# Side-chain substitutions in an antibody Fv against an Acinetobacter restriction endonuclease

The target is a restriction endonuclease, or possibly one domain of it, from an unclassified Acinetobacter.

Target sequence: MNTSLIEVKDQFEVKYAVIGTFNTSQHASNLSQINIKFITVDNENIRPSFDLNFHSLNTGKIYQLI

Starting Fv, numbered sequentially along each chain: VH: QVHLVQSGSELKKPGASVKVSCKASGYTFTSFTVKWVRQAPGQGLEWMGWIRRDTGKPAYAQGFTGRFVFSLDTSVDTAFLEISSLKTEDTGIYYCATYLVTPSEDDDNRFKYRAVWGRGTLVTVSS VL: QSVLTQPPSASGTPGQSVNISCSGSSSLIGDNDVYWYQQLPGTAPKLLIYRDDERASGVPDRFSGSKSDTSASLAISGLRSEDEADYYCATPDVSKQLGLFGGGTKLTVL

Co-folded model of the target and the binder:
């Protein structure tokens, strides 16, 4: 697996830098949606839903890629 | 409470166009997306794609990248699916849907998914 | 080619349990969350299970989900006539920005 810092925002428009984990080792400077397996926020690994949203079950925040 | 209200049934001839609406109420956040799903008569569900409310940018599944257009009018919180050059194979029920998280009934410190679906719009394409 | 395979039908009697299977590659089922939907005749689908084994809000605990690397299962205990419906498994395929549904299983309660 390959990891990288990526930028997301929650439903309140607050931005975060979070760790993204990817299914492939390929990284481009533009990582907007390709092959992301999950994001990690405060030790919660969150897999994407069908629409690339990341729903935290611990906090109720909904993260979207920027 | 989030509700999705879809426009009524459509009867069209091949070659025409149709625009299905999906009006949302109860949205309090810009992060919601609207998903579109097709179901042909007597068939299973097909995922068509989605549109982000905040950017208006759509994403289309394979097979839906041509004649199918998702759009939004954020002034009235309404998503649209437009199908051009209708074919008889386009006959089916078209659903819009979104997902929410709500507090867990079982654990006050956790959240659960809740899905909200429109009732569906029947589009019939017949000569 | 990405595919989720379900048996076309299943049956059981009231009070019994039934399992509905969903098979696919490890890159689909192993690597992604599995969702289960119920569709009663003439109605929109209803989400039952997400994240492989979590019940959606308002779903009774007689519905449960499980998975392995290449297979997922929806278990329904204490079958009732109202459980007669079509059941679909689904996964995201994030690399293609697709949702994938299984072909569906028609459950008959005899």
């Amino acid at each position: 697996m390959n990891t990288s810092l990526i930028e997301v925002k929650d439903q309140f428009e607050v931005k975060y830098a979070v760790i993204g984990t990817f299914n492939t080792s390929q990284h481009a400077s533009n990582l907007s949606q390709i092959n992301i397996k999950f994001i990690t926020v405060d030790n919660e690994n969150i897999r994407p839903s069908f629409d690339l949203n990341f729903h935290s079950l611990n906090t109720g925040k909904i993260y979207q890629l920027i | 409470q989030v509700h999705l209200v879809q426009s009524g049934s459509e009867l069209k001839k091949p070659g025409a166009s149709v625009k299905v609406s999906c009006k949302a109420s109860g949205y309090t956040f810009t992060s919601f997306t609207v998903k579109w799903v097709r179901q042909a008569p007597g068939q299973g569900l097909e995922w068509m794609g989605w549109i982000r409310r905040d950017t208006g940018k759509p994403a289309y599944a394979q097979g839906f990248t041509g004649r199918f257009v998702f759009s939004l009018d954020t002034s009235v919180d309404t998503a649209f699916l437009e199908i051009s050059s209708l074919k008889t194979e386009d006959t089916g029920i078209y659903y819009c849907a979104t997902y929410l998280v709500t507090p867990s009934e079982d654990d006050d410190n956790r959240f659960k998914y809740r899905a909200v679906w429109g009732r569906g719009t029947l589009v019939t394409v017949s000569s | 080619q990405s595919v989720l395979t379900q048996p076309p039908s299943a049956s059981g009697t009231p009070g019994q349990s039934v399992n509905i299977s969903c098979s696919g590659s490890s890159s689909l089922i192993g690597d992604n969350d599995v969702y289960w939907y119920q569709q009663l005749p003439g109605t929109a689908p209803k989400l039952l299970i997400y994240r492989d084994d979590e019940r959606a809000s308002g779903v009774p605990d007689r519905f449960s989900g499980s998975k392995s690397d290449t297979s997922a299962s929806l278990a329904i205990s204490g079958l009732r006539s109202e459980d007669e419906a079509d059941y679909y498994c689904a996964t995201p395929d994030v690399s293609k920005q697709l949702g994938l549904f299984g072909g569906g299983t028609k459950l008959t309660v005899l």

All structures and binding outcomes described here come from computation, and none has been measured.

## The target's Leu57 loop

Light-chain Y50W is predicted to weaken binding relative to the starting design, our initial baseline. Light-chain Tyr50, a framework residue, rests against the target's Leu57, and tryptophan does the same. Elsewhere, heavy-chain Arg110 also reaches Leu57 and light-chain Asp52 forms a salt bridge with the target's Arg47, while heavy-chain Phe29 leaves the target's Gln11. These contacts offer no clear reason for the decline.

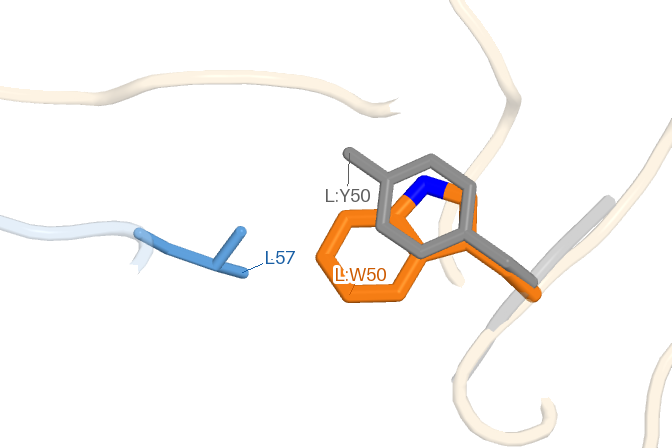
Light-chain Y50W beside Leu57, with the old side chain in gray, the new one in orange and the target in blue. Only one of the repeated predictions is pictured each time, with dashes for its possible hydrogen bonds; the discussion ignores those that don't recur across predictions.

With heavy-chain F111I, the binder is expected to bind less tightly. Phe111, in CDR-H3, lies along the target's loop from Leu57 to Gly60 and makes a backbone-to-backbone hydrogen bond with Leu57. Isoleucine retains only the packing on Thr59 and Gly60, and neighboring heavy-chain Arg110 loses its hydrogen bond to the target's Asn58. A branched aliphatic group seems unable to cover the loop as the broad, flat ring does.

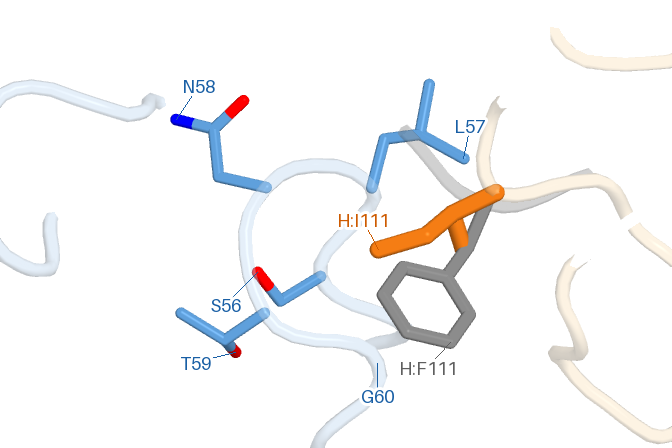
Heavy-chain F111I with target residues Ser56 to Gly60.

Relative to the baseline, heavy-chain F111N makes the modelled interaction weaker. Of the stretch that phenylalanine covers, the smaller, polar asparagine touches only Gly60. The backbone bond to Leu57 disappears, as does the Arg110 bond to Asn58. Any of these residues could make that backbone bond in principle, so the ring probably helps hold the two loops in register.

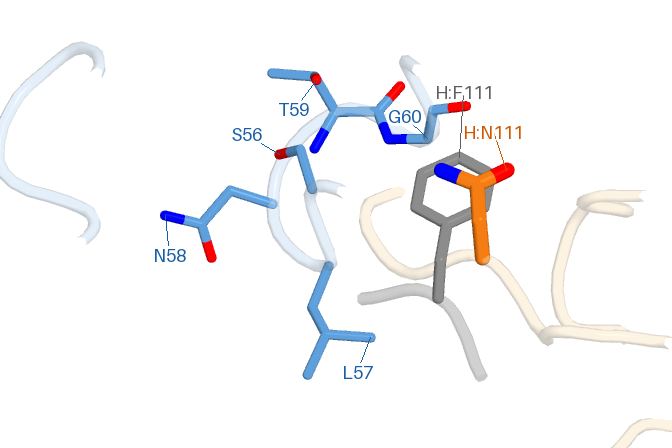
Heavy-chain F111N alongside the target's Ser56 to Gly60.

Introduced into the heavy chain, R110S lowers the predicted affinity. The long arginine reaches from CDR-H3 to hydrogen-bond with the target's Asn58, whereas serine makes no lasting contact. Heavy-chain Phe111 also stops packing on Leu57, and in CDR-H1, Phe29 withdraws from the target as Phe32 moves in. Arg110 may therefore both supply a polar contact and help seat its aromatic neighbor.

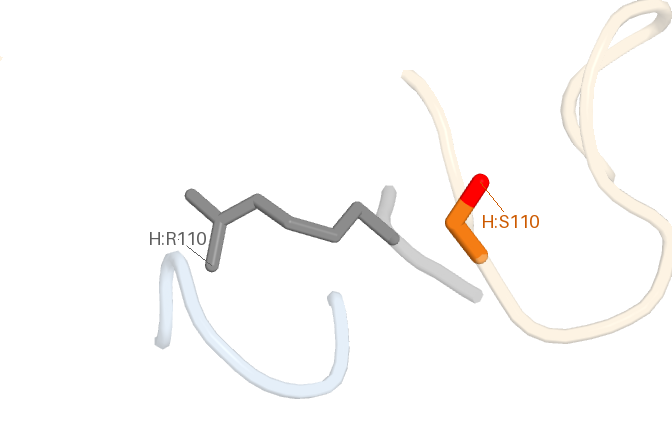
Heavy-chain R110S, with the old binder overlaid on the new pose and no target residue near enough to draw.

## CDR-H2 and the target's Lys9 and Gln64

The heavy-chain D54E variant is predicted to lose affinity. Asp54 forms a salt bridge with the target's Lys9. Glutamate carries the same charge on a side chain one carbon longer, yet it misses the lysine and only grazes the target's Gln64. Heavy-chain Arg52 shifts away from Lys9 and hydrogen-bonds to the target's Asn53 and Asp51 backbone, apparently without making up the loss. Conserving a charge does not guarantee conserving its salt bridge.

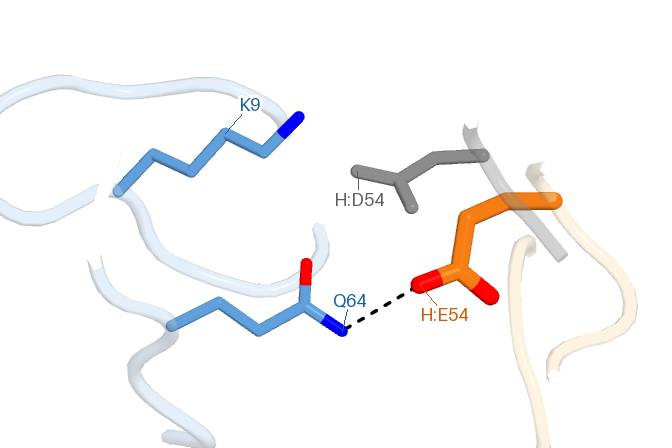
Heavy-chain D54E with the target's Lys9 and Gln64.

If heavy-chain R52K is made, the binder is expected to bind worse. Arg52 packs against the target's Gln64 and hydrogen-bonds to the backbone of Leu65, although it sits near the like-charged Lys9. Lysine instead bonds to the target's Asn53, Gln64 and Asp51 backbone, and heavy-chain Asp54 gains a bond to Gln64. The new hydrogen bonds look attractive, but arginine's flat guanidinium group and its reach to Leu65 may be worth more.

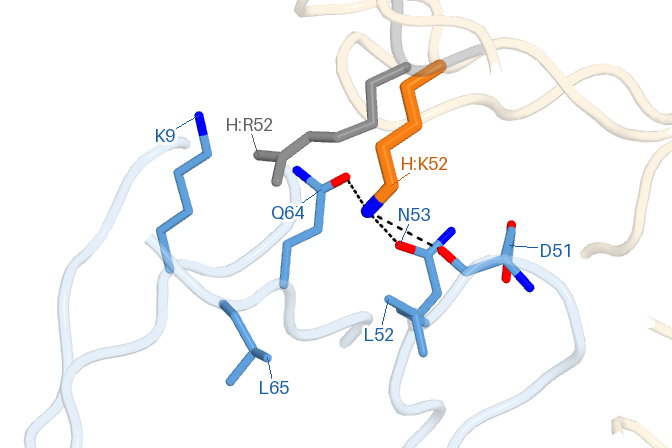
Heavy-chain R52K among the target's Lys9, Asp51, Leu52, Asn53, Gln64 and Leu65.

## The loops bearing the target's Asn58 and Arg47

Heavy-chain R110Y weakens predicted binding. Tyrosine trades the hydrogen bond to Asn58 for packing on the target's Leu57. Heavy-chain Phe111 then loses its backbone bond and its packing on Leu57 and Asn58, although heavy-chain Tyr99 gains contact with the target's Asn53. A small replacement and a large one have now both disturbed Phe111, which suggests that Arg110 and Phe111 work as a unit.

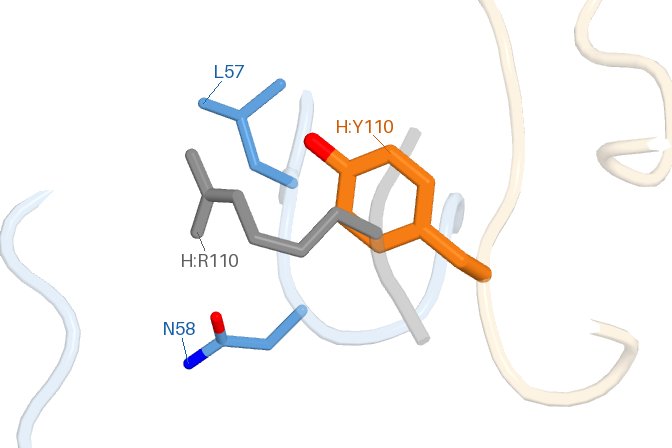
Heavy-chain R110Y next to the target's Leu57 and Asn58.

With light-chain D31V, binding is expected to be less tight. Asp31, in CDR-L1, hydrogen-bonds through its backbone to the target's Arg47. Valine loses that bond and merely brushes the target's Asn23. Replacing an acid with a branched hydrophobic residue may reshape the loop or make it less hospitable to the positive arginine.

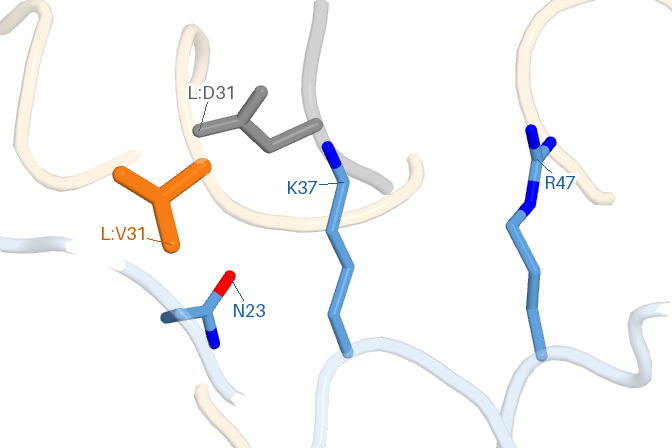
Light-chain D31V with the target's Asn23, Lys37 and Arg47.

Compared with the baseline, heavy-chain F111G gives a weaker computed interaction. Glycine has no side chain to lay along Leu57 to Gly60 and keeps no stable contact with the target. The Arg110 bond to Asn58 goes again, while light-chain Gln97 picks up the target's Ile34. All three replacements of Phe111 point to the ring as the likely anchor of this region.

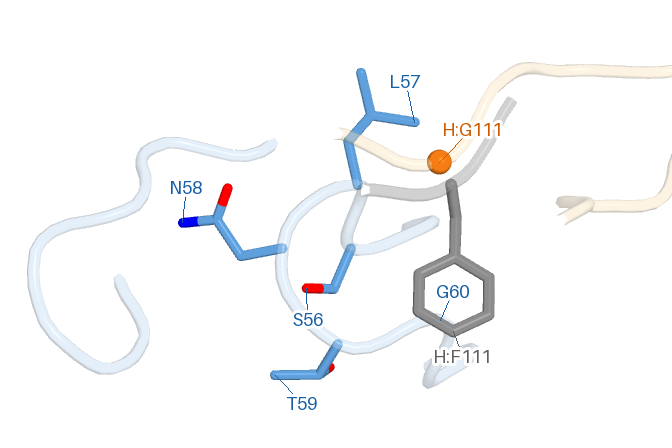
Heavy-chain F111G and the target's Ser56 to Gly60.

## Around the target's Asp51 and Gln64

Introducing heavy-chain W50H leaves the predicted affinity about the same. Trp50, in CDR-H2, packs on the target's Asp51, while the smaller histidine only skims Leu52. Heavy-chain Lys35 loses its salt bridge to Asp51, but heavy-chain Tyr113 and light-chain Tyr35 gain packing on the target's Ser49, and Tyr35 bonds to the Phe50 backbone. The gains may offset the losses. The starting design remains the baseline.

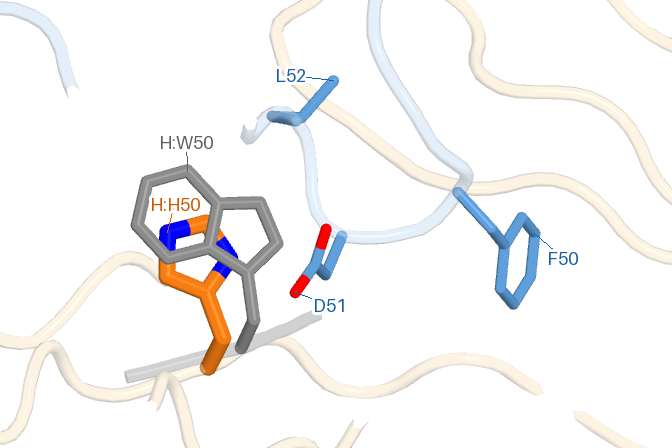
Heavy-chain W50H beside the target's Phe50, Asp51 and Leu52.

The heavy-chain T33D variant is predicted to gain affinity. Thr33, in CDR-H1, packs against the target's Asp51 and hydrogen-bonds to it. Aspartate brings a like charge close to that acid, ordinarily a warning sign, but it hydrogen-bonds to the target's Asn53 and Gln64, whose amides are good donors for a carboxylate.

Nearby heavy-chain residues adjust. Lys35 exchanges its salt bridge with Asp51 for a bond to that residue's backbone, Arg52 gains a bond to Gln64, and Asp54 packs on Lys9. Trp50 leaves Asp51, and Phe29 leaves Gln11. The reorganized polar network probably outweighs the repulsion, which the positive Lys35 and Arg52 may soften. T33D is carried forward as the new baseline.

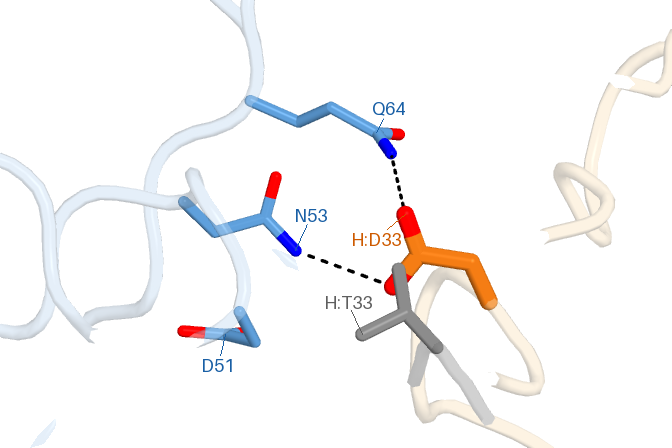
Heavy-chain T33D with the target's Asp51, Asn53 and Gln64.

If heavy-chain F32L is added, the binder is expected to bind about equally well. In the T33D baseline, Phe32 packs against the target's Lys9, Asp10, Gln11, Ile62 and Gln64, and leucine holds none of these contacts. The contacts do not explain why this costs so little, though the ring's position varies between models and it may be only loosely seated. Phe32 stays.

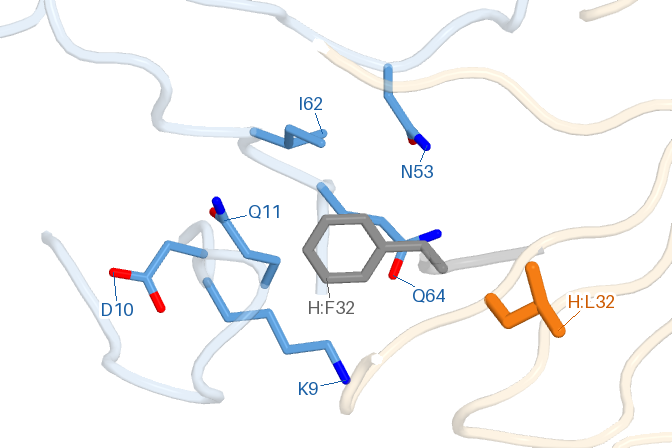
Heavy-chain F32L with the target's Lys9, Asp10, Gln11, Asn53, Ile62 and Gln64.

## The CDR3 loops along the target's Phe50 to His55

Heavy-chain V101D improves predicted binding over the T33D baseline. Val101, in CDR-H3, packs on the target's His55, Gly60 and Ile62. Aspartate keeps the packing on His55 and Ile62, exchanges Gly60 for Leu57, and adds a hydrogen bond to His55. Heavy-chain Tyr113 also gains packing on the target's Asp51. Being close to valine in size, aspartate plausibly fills the same space while giving the histidine a polar partner. The baseline now carries T33D+V101D.

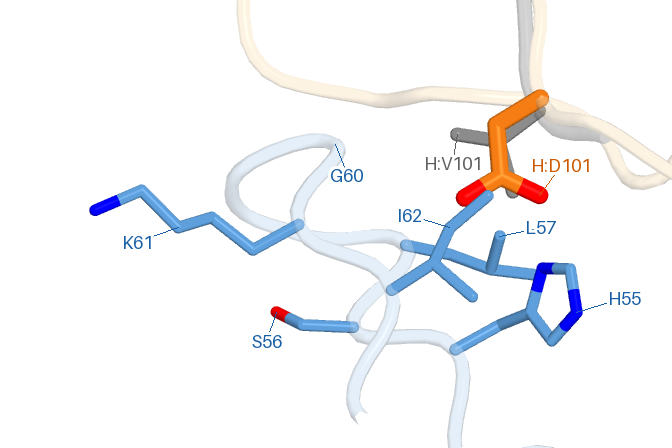
Heavy-chain V101D among the target's His55, Ser56, Leu57, Gly60, Lys61 and Ile62.

With light-chain L98R, the binder is expected to bind about as tightly as this baseline. Leu98, in CDR-L3, only just reaches the target's Leu52, and arginine does no more. The added charge finds no partner on the target, and the substitution is not kept.

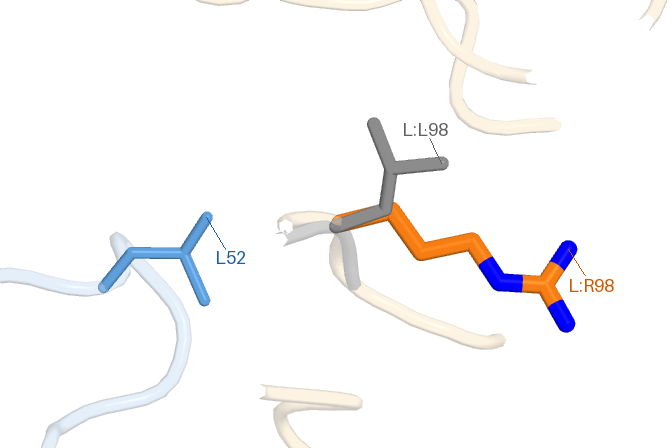
Light-chain L98R near the target's Leu52.

Relative to the baseline, heavy-chain Y99F makes the modelled interaction neither clearly stronger nor weaker. Tyr99, in CDR-H3, packs on the target's Phe50 and Asp51, and phenylalanine preserves both contacts. The ring appears to do the work, with little help from the hydroxyl. Tyr99 is retained.

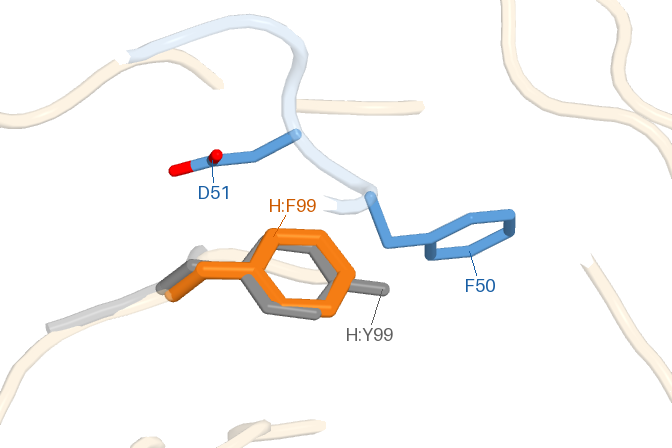
Heavy-chain Y99F against the target's Phe50 and Asp51.

Introduced into the light chain, L98F roughly conserves the predicted affinity. Phenylalanine, like leucine, makes only glancing contact with the target's Leu52. Heavy-chain Trp50 loses its packing on Leu52, while heavy-chain Phe32 touches the target's Asp10 and Gln64. Position 98 accepts aliphatic, charged and aromatic side chains, probably because it contributes little to the interface. The baseline is unchanged.

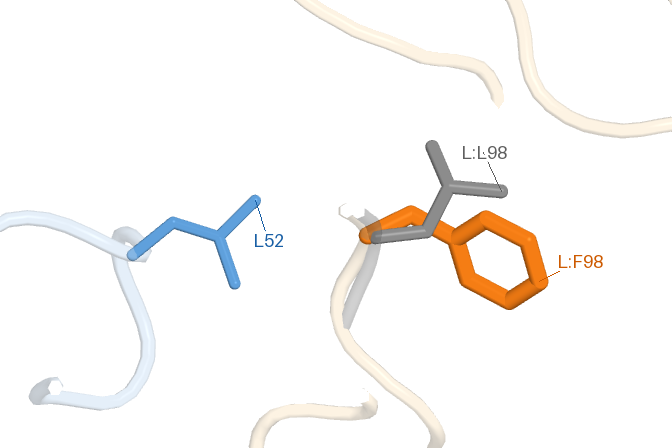
Light-chain L98F near the target's Leu52.

## The resulting Fv and the target's preferences

The best design overall carries heavy-chain T33D+V101D. It is predicted to bind far better than the starting Fv, and its interface is modelled with confidence.

Final Fv: VH: QVHLVQSGSELKKPGASVKVSCKASGYTFTSFDVKWVRQAPGQGLEWMGWIRRDTGKPAYAQGFTGRFVFSLDTSVDTAFLEISSLKTEDTGIYYCATYLDTPSEDDDNRFKYRAVWGRGTLVTVSS VL: QSVLTQPPSASGTPGQSVNISCSGSSSLIGDNDVYWYQQLPGTAPKLLIYRDDERASGVPDRFSGSKSDTSASLAISGLRSEDEADYYCATPDVSKQLGLFGGGTKLTVL

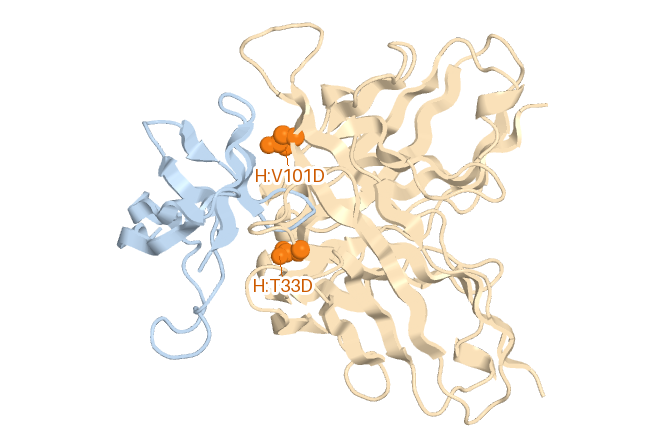
The final complex, with the target in pale blue, the binder in pale orange and the side chains changed by heavy-chain T33D+V101D as orange spheres.

The predictions favor an aromatic ring at heavy-chain 111, spread along the target's Leu57 to Gly60, with Arg110 beside it bonding to Asn58. They favor aspartate at heavy-chain 33, facing Gln64, and at 101, facing His55. In CDR-H2, they prefer Arg52 against Gln64 and the Leu65 backbone, and the short Asp54 opposite Lys9. In the light chain, Asp31 by Arg47 and Tyr50 on Leu57 are preferred to the alternatives tried.

The target's Phe50 sits in a largely aromatic pocket formed by heavy-chain Trp47 and Tyr99 and light-chain Tyr35, Tyr37, Ala90, Pro92 and Phe101. Of these, only position 99 is varied here, and tyrosine and phenylalanine serve about equally. Heavy-chain positions 32 and 50 and light-chain position 98 also tolerate the substitutions tried, without a predicted gain.

The models argue against replacing the Arg110 and Phe111 pair, enlarging light-chain Tyr50 to tryptophan, putting valine at light-chain 31, or assuming that same-charge swaps in CDR-H2 are harmless. What they reward is a short acidic side chain placed where the target offers an amide or a histidine, with the existing grip on the Leu57 loop left intact.